Student: The target is a bacterial endonuclease: MMKHGYVYILTNKKHGTLYIGVTSDLPKRIHQHREGLIDGFTKNYGLKSLVYYEAHDDITDAIQREKQMKKWRRSWKIELIESMNPLWLDLYNGLHGFPLSRE

The starting minibinder is: MSAEEAHRILVRMLMGMSAAKSERSVRRLEAEVERDLRRMSRSNRRAVLRSLRRTLRLSERGRGPRVDRRILRRVIRVAERMAR

Computed backbone of the complex, before any changes:
Amino acid sequence: MMKHGYVYILTNKKHGTLYIGVTSDLPKRIHQHREGLIDGFTKNYGLKSLVYYEAHDDITDAIQREKQMKKWRRSWKIELIESMNPLWLDLYNGLHGFPLSRE
Amino acid sequence: MSAEEAHRILVRMLMGMSAAKSERSVRRLEAEVERDLRRMSRSNRRAVLRSLRRTLRLSERGRGPRVDRRILRRVIRVAERMAR
């Protein structure tokens, strides 16, 4: 079985600063961001709200998608977020049925 | 069911479309979509349909979520039936 990958977007508020990341374990990675456990850009700007995520069967596909999205215009990133999440809800607490890798 | 909960369910539907690999898993997704929509008000079902159609338009332009458009169109057909 290929290891799953997830591309996600964090923000600090509706139409705020955007950060795009990739991970194999989305709930764990977002928890770390919310608790300030990852030094760098997201901690410095308080980016704790998960406003978008997408699953990929293979993490290498997620990495390529992340690289592409980082080159997008800000307006395209916002358009993507709002296609699935027009209210900019924090999606962290609503992660149900999320496929997780077994240890 | 609140509008926020209905929206959260929409996000889960779209994420499931990204994960679906086989005809069996797509049929399971369709059943899950129908089940979730049945629990919604008519107004919320129509809102979900509008969001799914918008997602299809973005996908066709290359700026949408990474979904198989064939699967998305099948989910839209379920949502159209449920929005009547």

Tutor: All the structures here are computed, and every effect on binding is a prediction drawn from them, not a measurement.

Student: What does Met15→Gln do in the binder's first helix?

Tutor: Predicted affinity increases, making this variant the baseline. Methionine lay against the target's Tyr53 and Met84, whereas glutamine's amide hydrogen-bonds to target Asp57. The binder also shifts, bringing its His7 against target Tyr52 and its Ser51 into a hydrogen bond with the target's Ser83 backbone, so the benefit may extend beyond the amide.

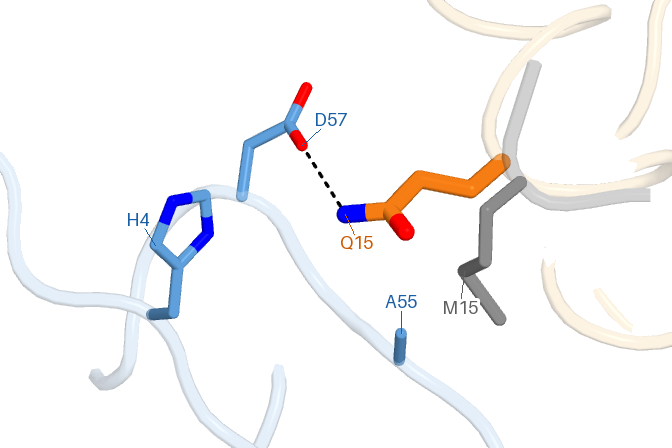
Met15→Gln near target His4, Ala55 and Asp57, with the old side chain gray, the new one orange and target residues blue. In every panel, a dashed line is a polar contact in that particular model; the text goes by what most predictions agree on, which may be fewer bonds.

Student: And Arg8→Gln in the same helix?

Tutor: Predicted affinity decreases. Arginine hydrogen-bonds to the backbone of target Gly94, which the shorter glutamine only grazes, so reach probably matters. The binder moves too, separating its Glu4 from target Leu91 and its His7 from target Tyr52 and Tyr53.

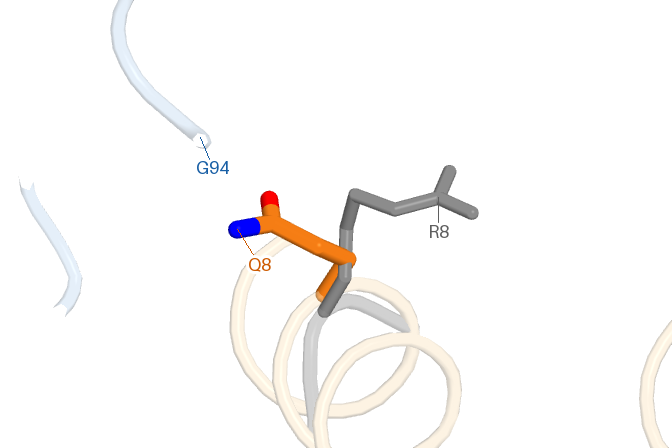
Arg8→Gln beside target Gly94.

Student: What about Arg63→Phe, in the binder's loop after helix 3?

Tutor: There is a large decrease in predicted affinity. Arginine rests against the target's Trp72 and Trp76 and forms a salt bridge with its Glu79. Phenylalanine cannot pair with that acid, a plausible cost, but the variant has no reliable pose to inspect.

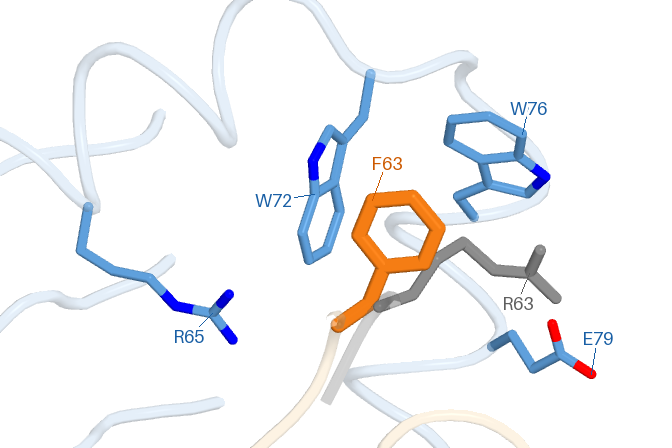
Arg63→Phe with target Arg65, Trp72, Trp76 and Glu79.

Student: Suppose Arg63→Lys comes with Ser51→Leu in helix 3?

Tutor: Predicted affinity decreases sharply, and the binder's placement is uncertain. Lysine keeps the charge but lacks arginine's flat guanidinium group, which suits tryptophan rings. Leucine cannot make serine's hydrogen bond to the target's Ser83 backbone. Either could be responsible.

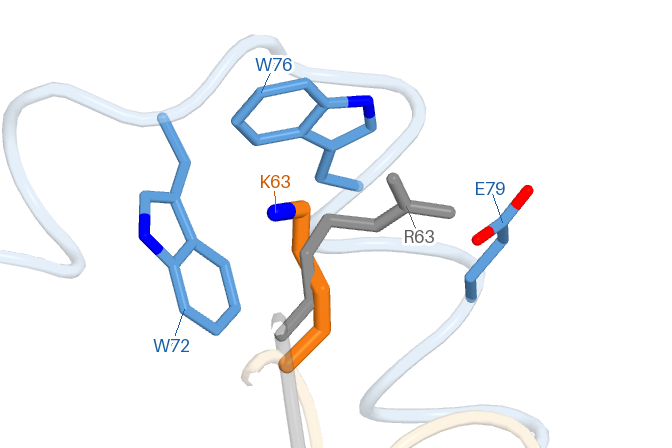
Arg63→Lys with target Trp72, Trp76 and Glu79.

Student: How does His7→Leu fare alongside Ser51→Asp?

Tutor: The pair decreases predicted affinity. Histidine contacts the target's Tyr52, Tyr53, Met84 and Leu91, while leucine settles on its Pro86 and Leu87 in a shifted pose. Aspartate loses serine's hydrogen bond to the target's Ser83 backbone, although binder Thr55 gains one there. The two effects cannot be separated.

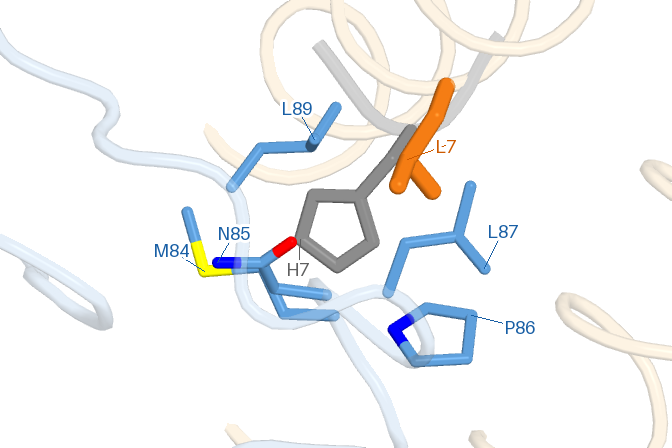
His7→Leu near target Met84, Pro86, Leu87 and Leu89.

Student: What happens with Glu4→Arg in helix 1 and Pro65→Glu in the loop?

Tutor: Predicted affinity decreases greatly, with no dependable pose. Binder Glu4 lies against target Leu91, and binder Pro65 only brushes target Tyr52, Glu54, Arg65 and Leu80. A new acid near target Glu54 might be repelled, but the charge reversal at binder position 4 could matter as much.

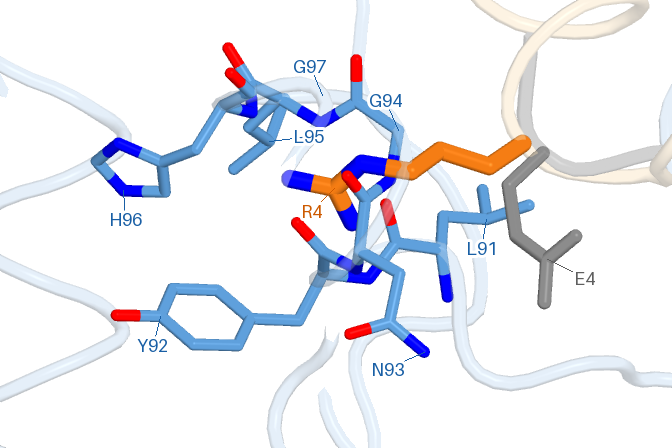
Glu4→Arg near the target stretch from Leu91 to Gly97.

Student: And Ala3→Asp with Gln15→Gly, both in helix 1?

Tutor: Together they bring a steep decrease in predicted affinity, and no convincing complex emerges. Glycine removes the hydrogen bond to target Asp57 and tends to destabilize helices. Aspartate adds a charge where alanine skims the target's nonpolar Leu89. Both are possible causes.

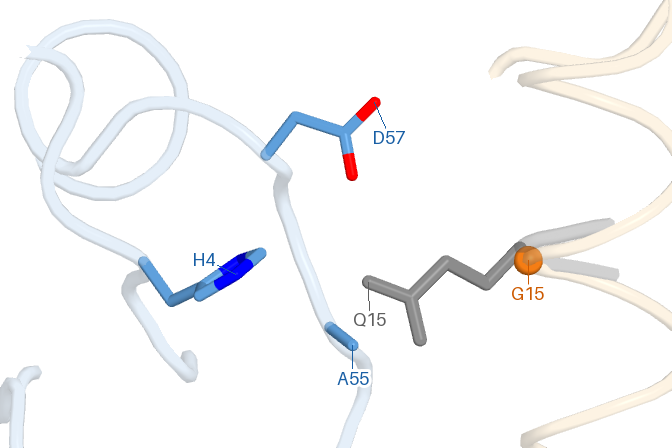
Gln15→Gly near target His4, Ala55 and Asp57.

Student: What does Arg54→His do in the binder's third helix?

Tutor: It decreases predicted affinity. Histidine still touches target Ser83 but loses arginine's hydrogen bond to the backbone of target Glu82, probably for lack of length. The pose changes, and a new salt bridge between binder Lys21 and target Asp57 apparently does not compensate.

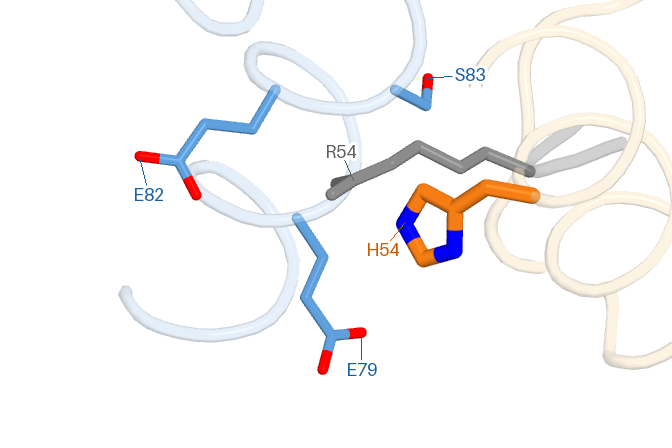
Arg54→His with target Glu79, Glu82 and Ser83.

Student: How about Gly64→Asn in the loop?

Tutor: Predicted affinity decreases markedly, leaving no trustworthy pose. Glycine has only a glancing contact with target Arg65, so contacts do not explain this. The loop may need glycine's backbone freedom or small size.

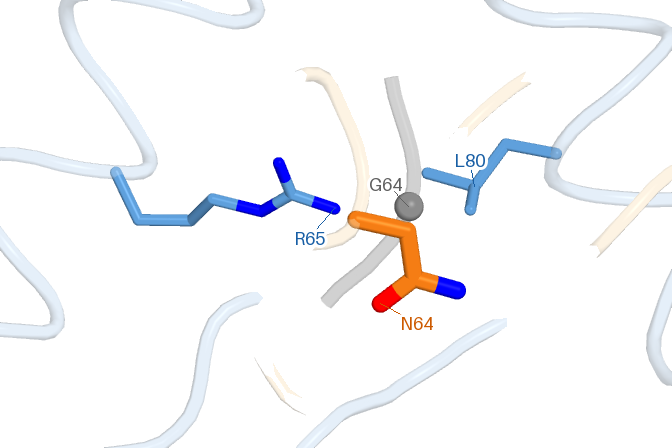
Gly64→Asn near target Arg65 and Leu80.

Student: What if Arg54→Tyr and Arg63→Tyr come together?

Tutor: The decrease in predicted affinity is large, and the pose is unresolved. This variant gives up both the arginine bonded to the target's Glu82 backbone and the one paired with its Glu79. Rigid, neutral rings probably replace them poorly, though neither substitution is isolated.

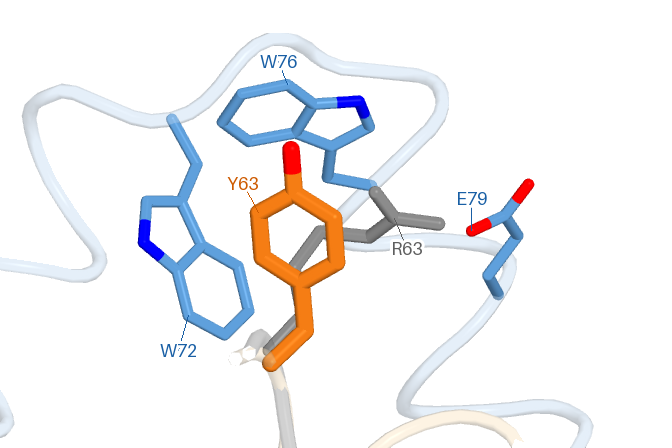
Arg63→Tyr with target Trp72, Trp76 and Glu79.

Student: What about Leu10→Lys in helix 1?

Tutor: Predicted affinity decreases. Leucine sits against target Met84, while lysine makes only faint contact with target Ser83 and Met84 as the binder shifts. A charged tip is probably a poor partner for methionine.

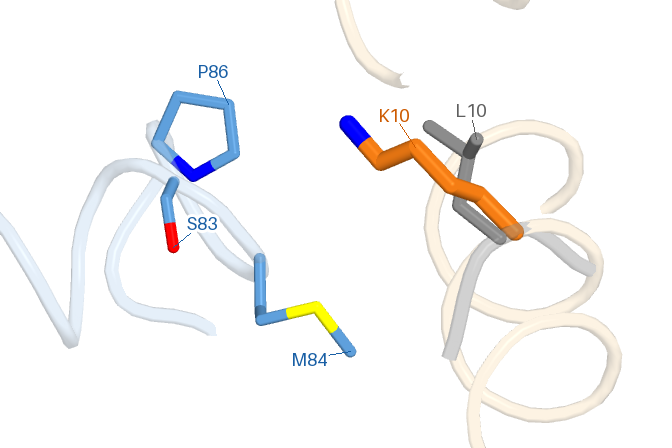
Leu10→Lys near target Ser83, Met84 and Pro86.

Student: And Leu10→Met?

Tutor: This also decreases predicted affinity, although methionine keeps the contact with target Met84. Charge therefore cannot explain both results. Each variant shifts the pose and pulls binder His7 off target Tyr52 and Tyr53, suggesting that leucine's branched shape helps seat the helix in this baseline.

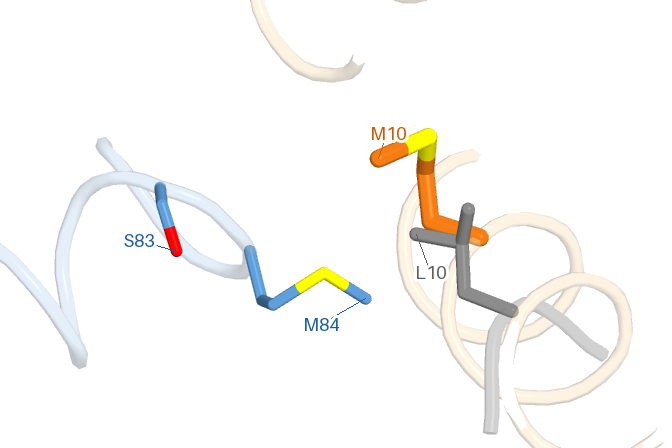
Leu10→Met beside target Ser83 and Met84.

Student: What does Arg63→Asn do?

Tutor: Here predicted affinity decreases. Asparagine still meets target Trp72 and Trp76, but the salt bridge to target Glu79 disappears and the binder moves. Touching the tryptophans seems insufficient without the charge pair. Why phenylalanine fares much worse is unclear, though its bulk may contribute.

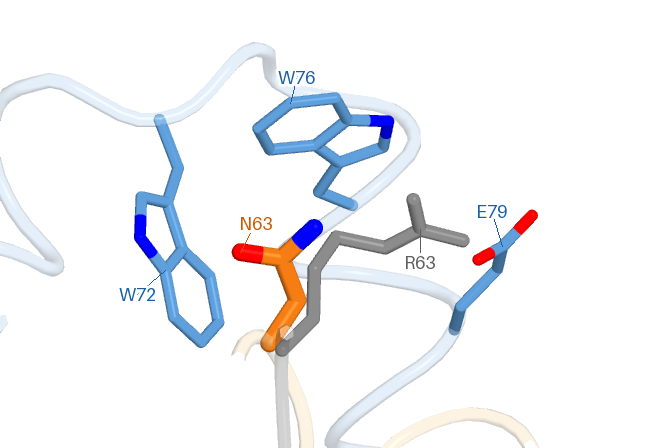
Arg63→Asn with target Trp72, Trp76 and Glu79.

Student: And Pro65→Met in the binder's loop?

Tutor: Predicted affinity increases greatly, and this becomes the baseline. Where proline hardly engages the target, the longer, flexible methionine lies against target Tyr52, plausibly burying more nonpolar surface. Helix 1 also resettles: binder Glu4 moves from target Leu91 to Leu89, and binder His7 leaves target Tyr52 and Tyr53 for Pro86 and Leu87. Several weaker variants lose those same contacts, so that loss alone does not decide the outcome.

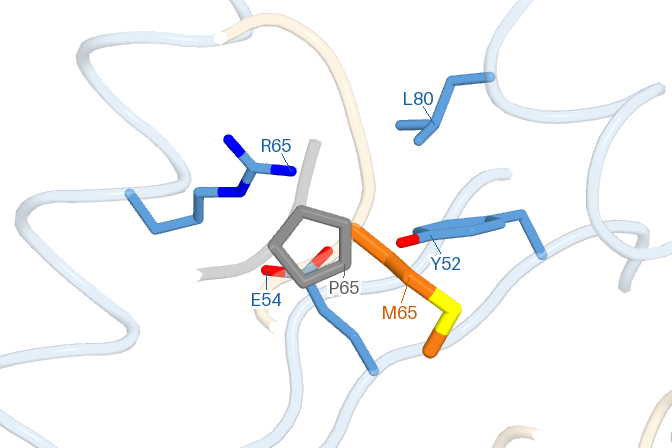
Pro65→Met with target Tyr52, Glu54, Arg65 and Leu80.

Student: What comes of His7→Ile with Thr55→His in helix 3?

Tutor: An increase in predicted affinity, so both are carried forward. Isoleucine keeps histidine's contacts with target Pro86 and Leu87 and adds Asn85 and Leu89, a largely nonpolar patch that should suit it. Threonine hydrogen-bonded to the backbone of target Ser83, whereas the new histidine both hydrogen-bonds to that serine and rests against it. Either or both may help.

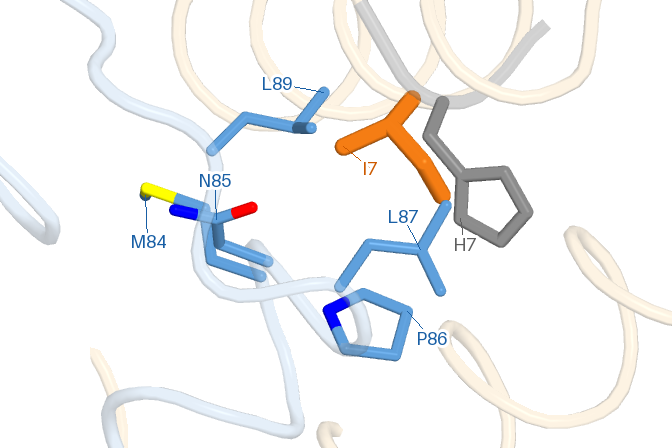
His7→Ile with target Asn85, Pro86, Leu87 and Leu89.

Student: How about Gln15→Val with Arg63→Val?

Tutor: Predicted affinity decreases. In this baseline, glutamine lies on target Tyr53 and hydrogen-bonds to its backbone; valine keeps only the packing. At binder position 63, valine retains the tryptophan contacts and a backbone hydrogen bond to target Arg65, but loses the salt bridge to target Glu79. Binder Arg61 takes over that pairing, apparently without making up for the combined losses.

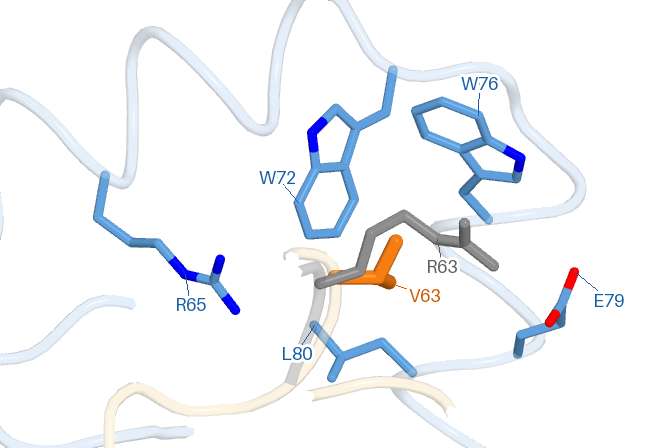
Arg63→Val with target Arg65, Trp72, Trp76 and Glu79.

Student: And Ala3→Leu in helix 1 with Val67→Ile in the loop?

Tutor: Predicted affinity increases, giving a new baseline. Alanine scarcely reaches target Leu87, while leucine nestles against it. Neither valine nor isoleucine at binder position 67 contacts the target consistently. The leucine pairing is the more visible explanation, but an indirect effect of isoleucine remains possible.

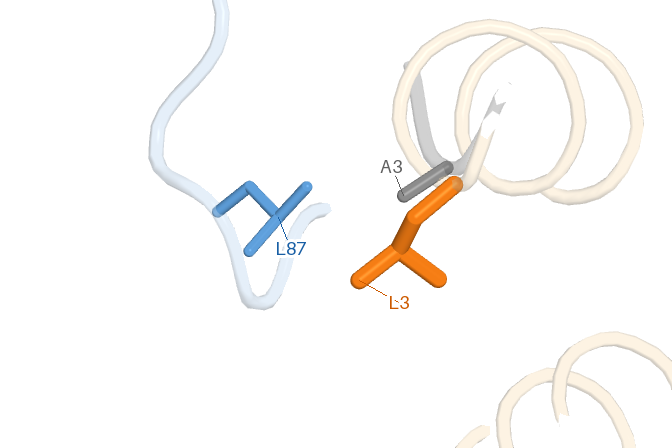
Ala3→Leu beside target Leu87.

Student: What about Gln15→Met with Arg66→Gly in the loop?

Tutor: Predicted affinity is essentially unchanged, and the baseline stays. Methionine remains on target Tyr53 but loses the backbone hydrogen bond and the contact with target Leu100. Arginine only grazed target His56 and Asp57, and glycine has no lasting contact. Binder Met65 also leaves target Tyr52. Glutamine's earlier advantage may depend on the pose, or the two substitutions may offset each other.

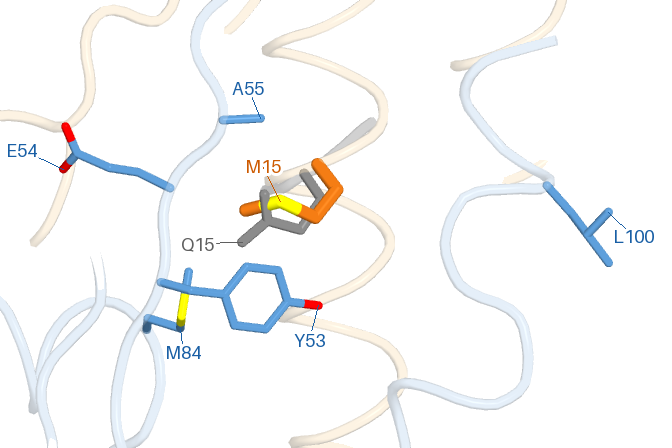
Gln15→Met with target Tyr53, Met84 and Leu100.

Student: Which design comes out best overall?

Tutor: The one carrying Ala3→Leu, His7→Ile, Met15→Gln, Thr55→His, Pro65→Met and Val67→Ile. Its predicted affinity is far above the starting design's, and its interface is modeled with confidence.

Its sequence is: MSLEEAIRILVRMLQGMSAAKSERSVRRLEAEVERDLRRMSRSNRRAVLRSLRRHLRLSERGRGMRIDRRILRRVIRVAERMAR

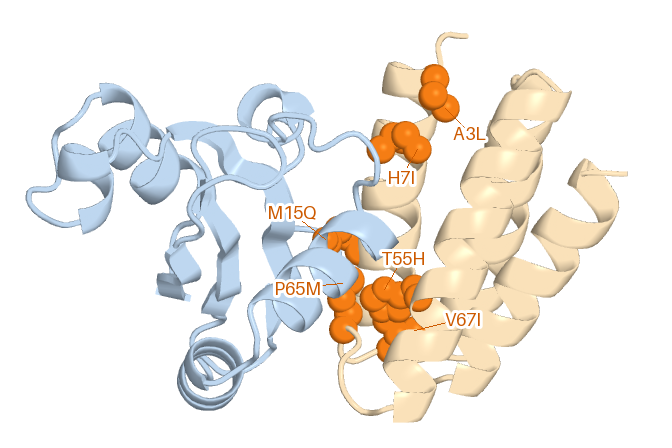
The final complex, with the target pale blue, the binder pale orange and side chains that differ from the start as orange spheres.

Student: So what does this target want from a binder?

Tutor: Along helix 1, the predictions favor nonpolar side chains facing nonpolar target surface: Leu3 and Ile7 over the target's Pro86, Leu87 and Leu89, and Val11 and Leu14 around its Met84. Leu3 and Ile7 each arrive with a second substitution, so their individual value is less certain. Binder Arg8 supplies a long reach to the target backbone, ending up at Asp90. Binder Gln15 hydrogen-bonds to the target's Tyr53 backbone, though methionine there is tolerated alongside Gly66.

In helix 3, they favor Arg54 and His55 beside target Glu82 and Ser83, with binder Leu58 against target Glu79 and Leu80. The clearest preferences lie in the following loop: arginine at 63 to meet the target's Trp72, Trp76 and Glu79 together, glycine at 64, and a long nonpolar methionine at 65, which finally contacts target Tyr52, Glu54 and Met84.

The predictions argue against shortening binder Arg8 or Arg54, or exchanging Leu10 for lysine or methionine. Above all, they disfavor putting asparagine in place of Gly64 or replacing Arg63, especially with an aromatic ring.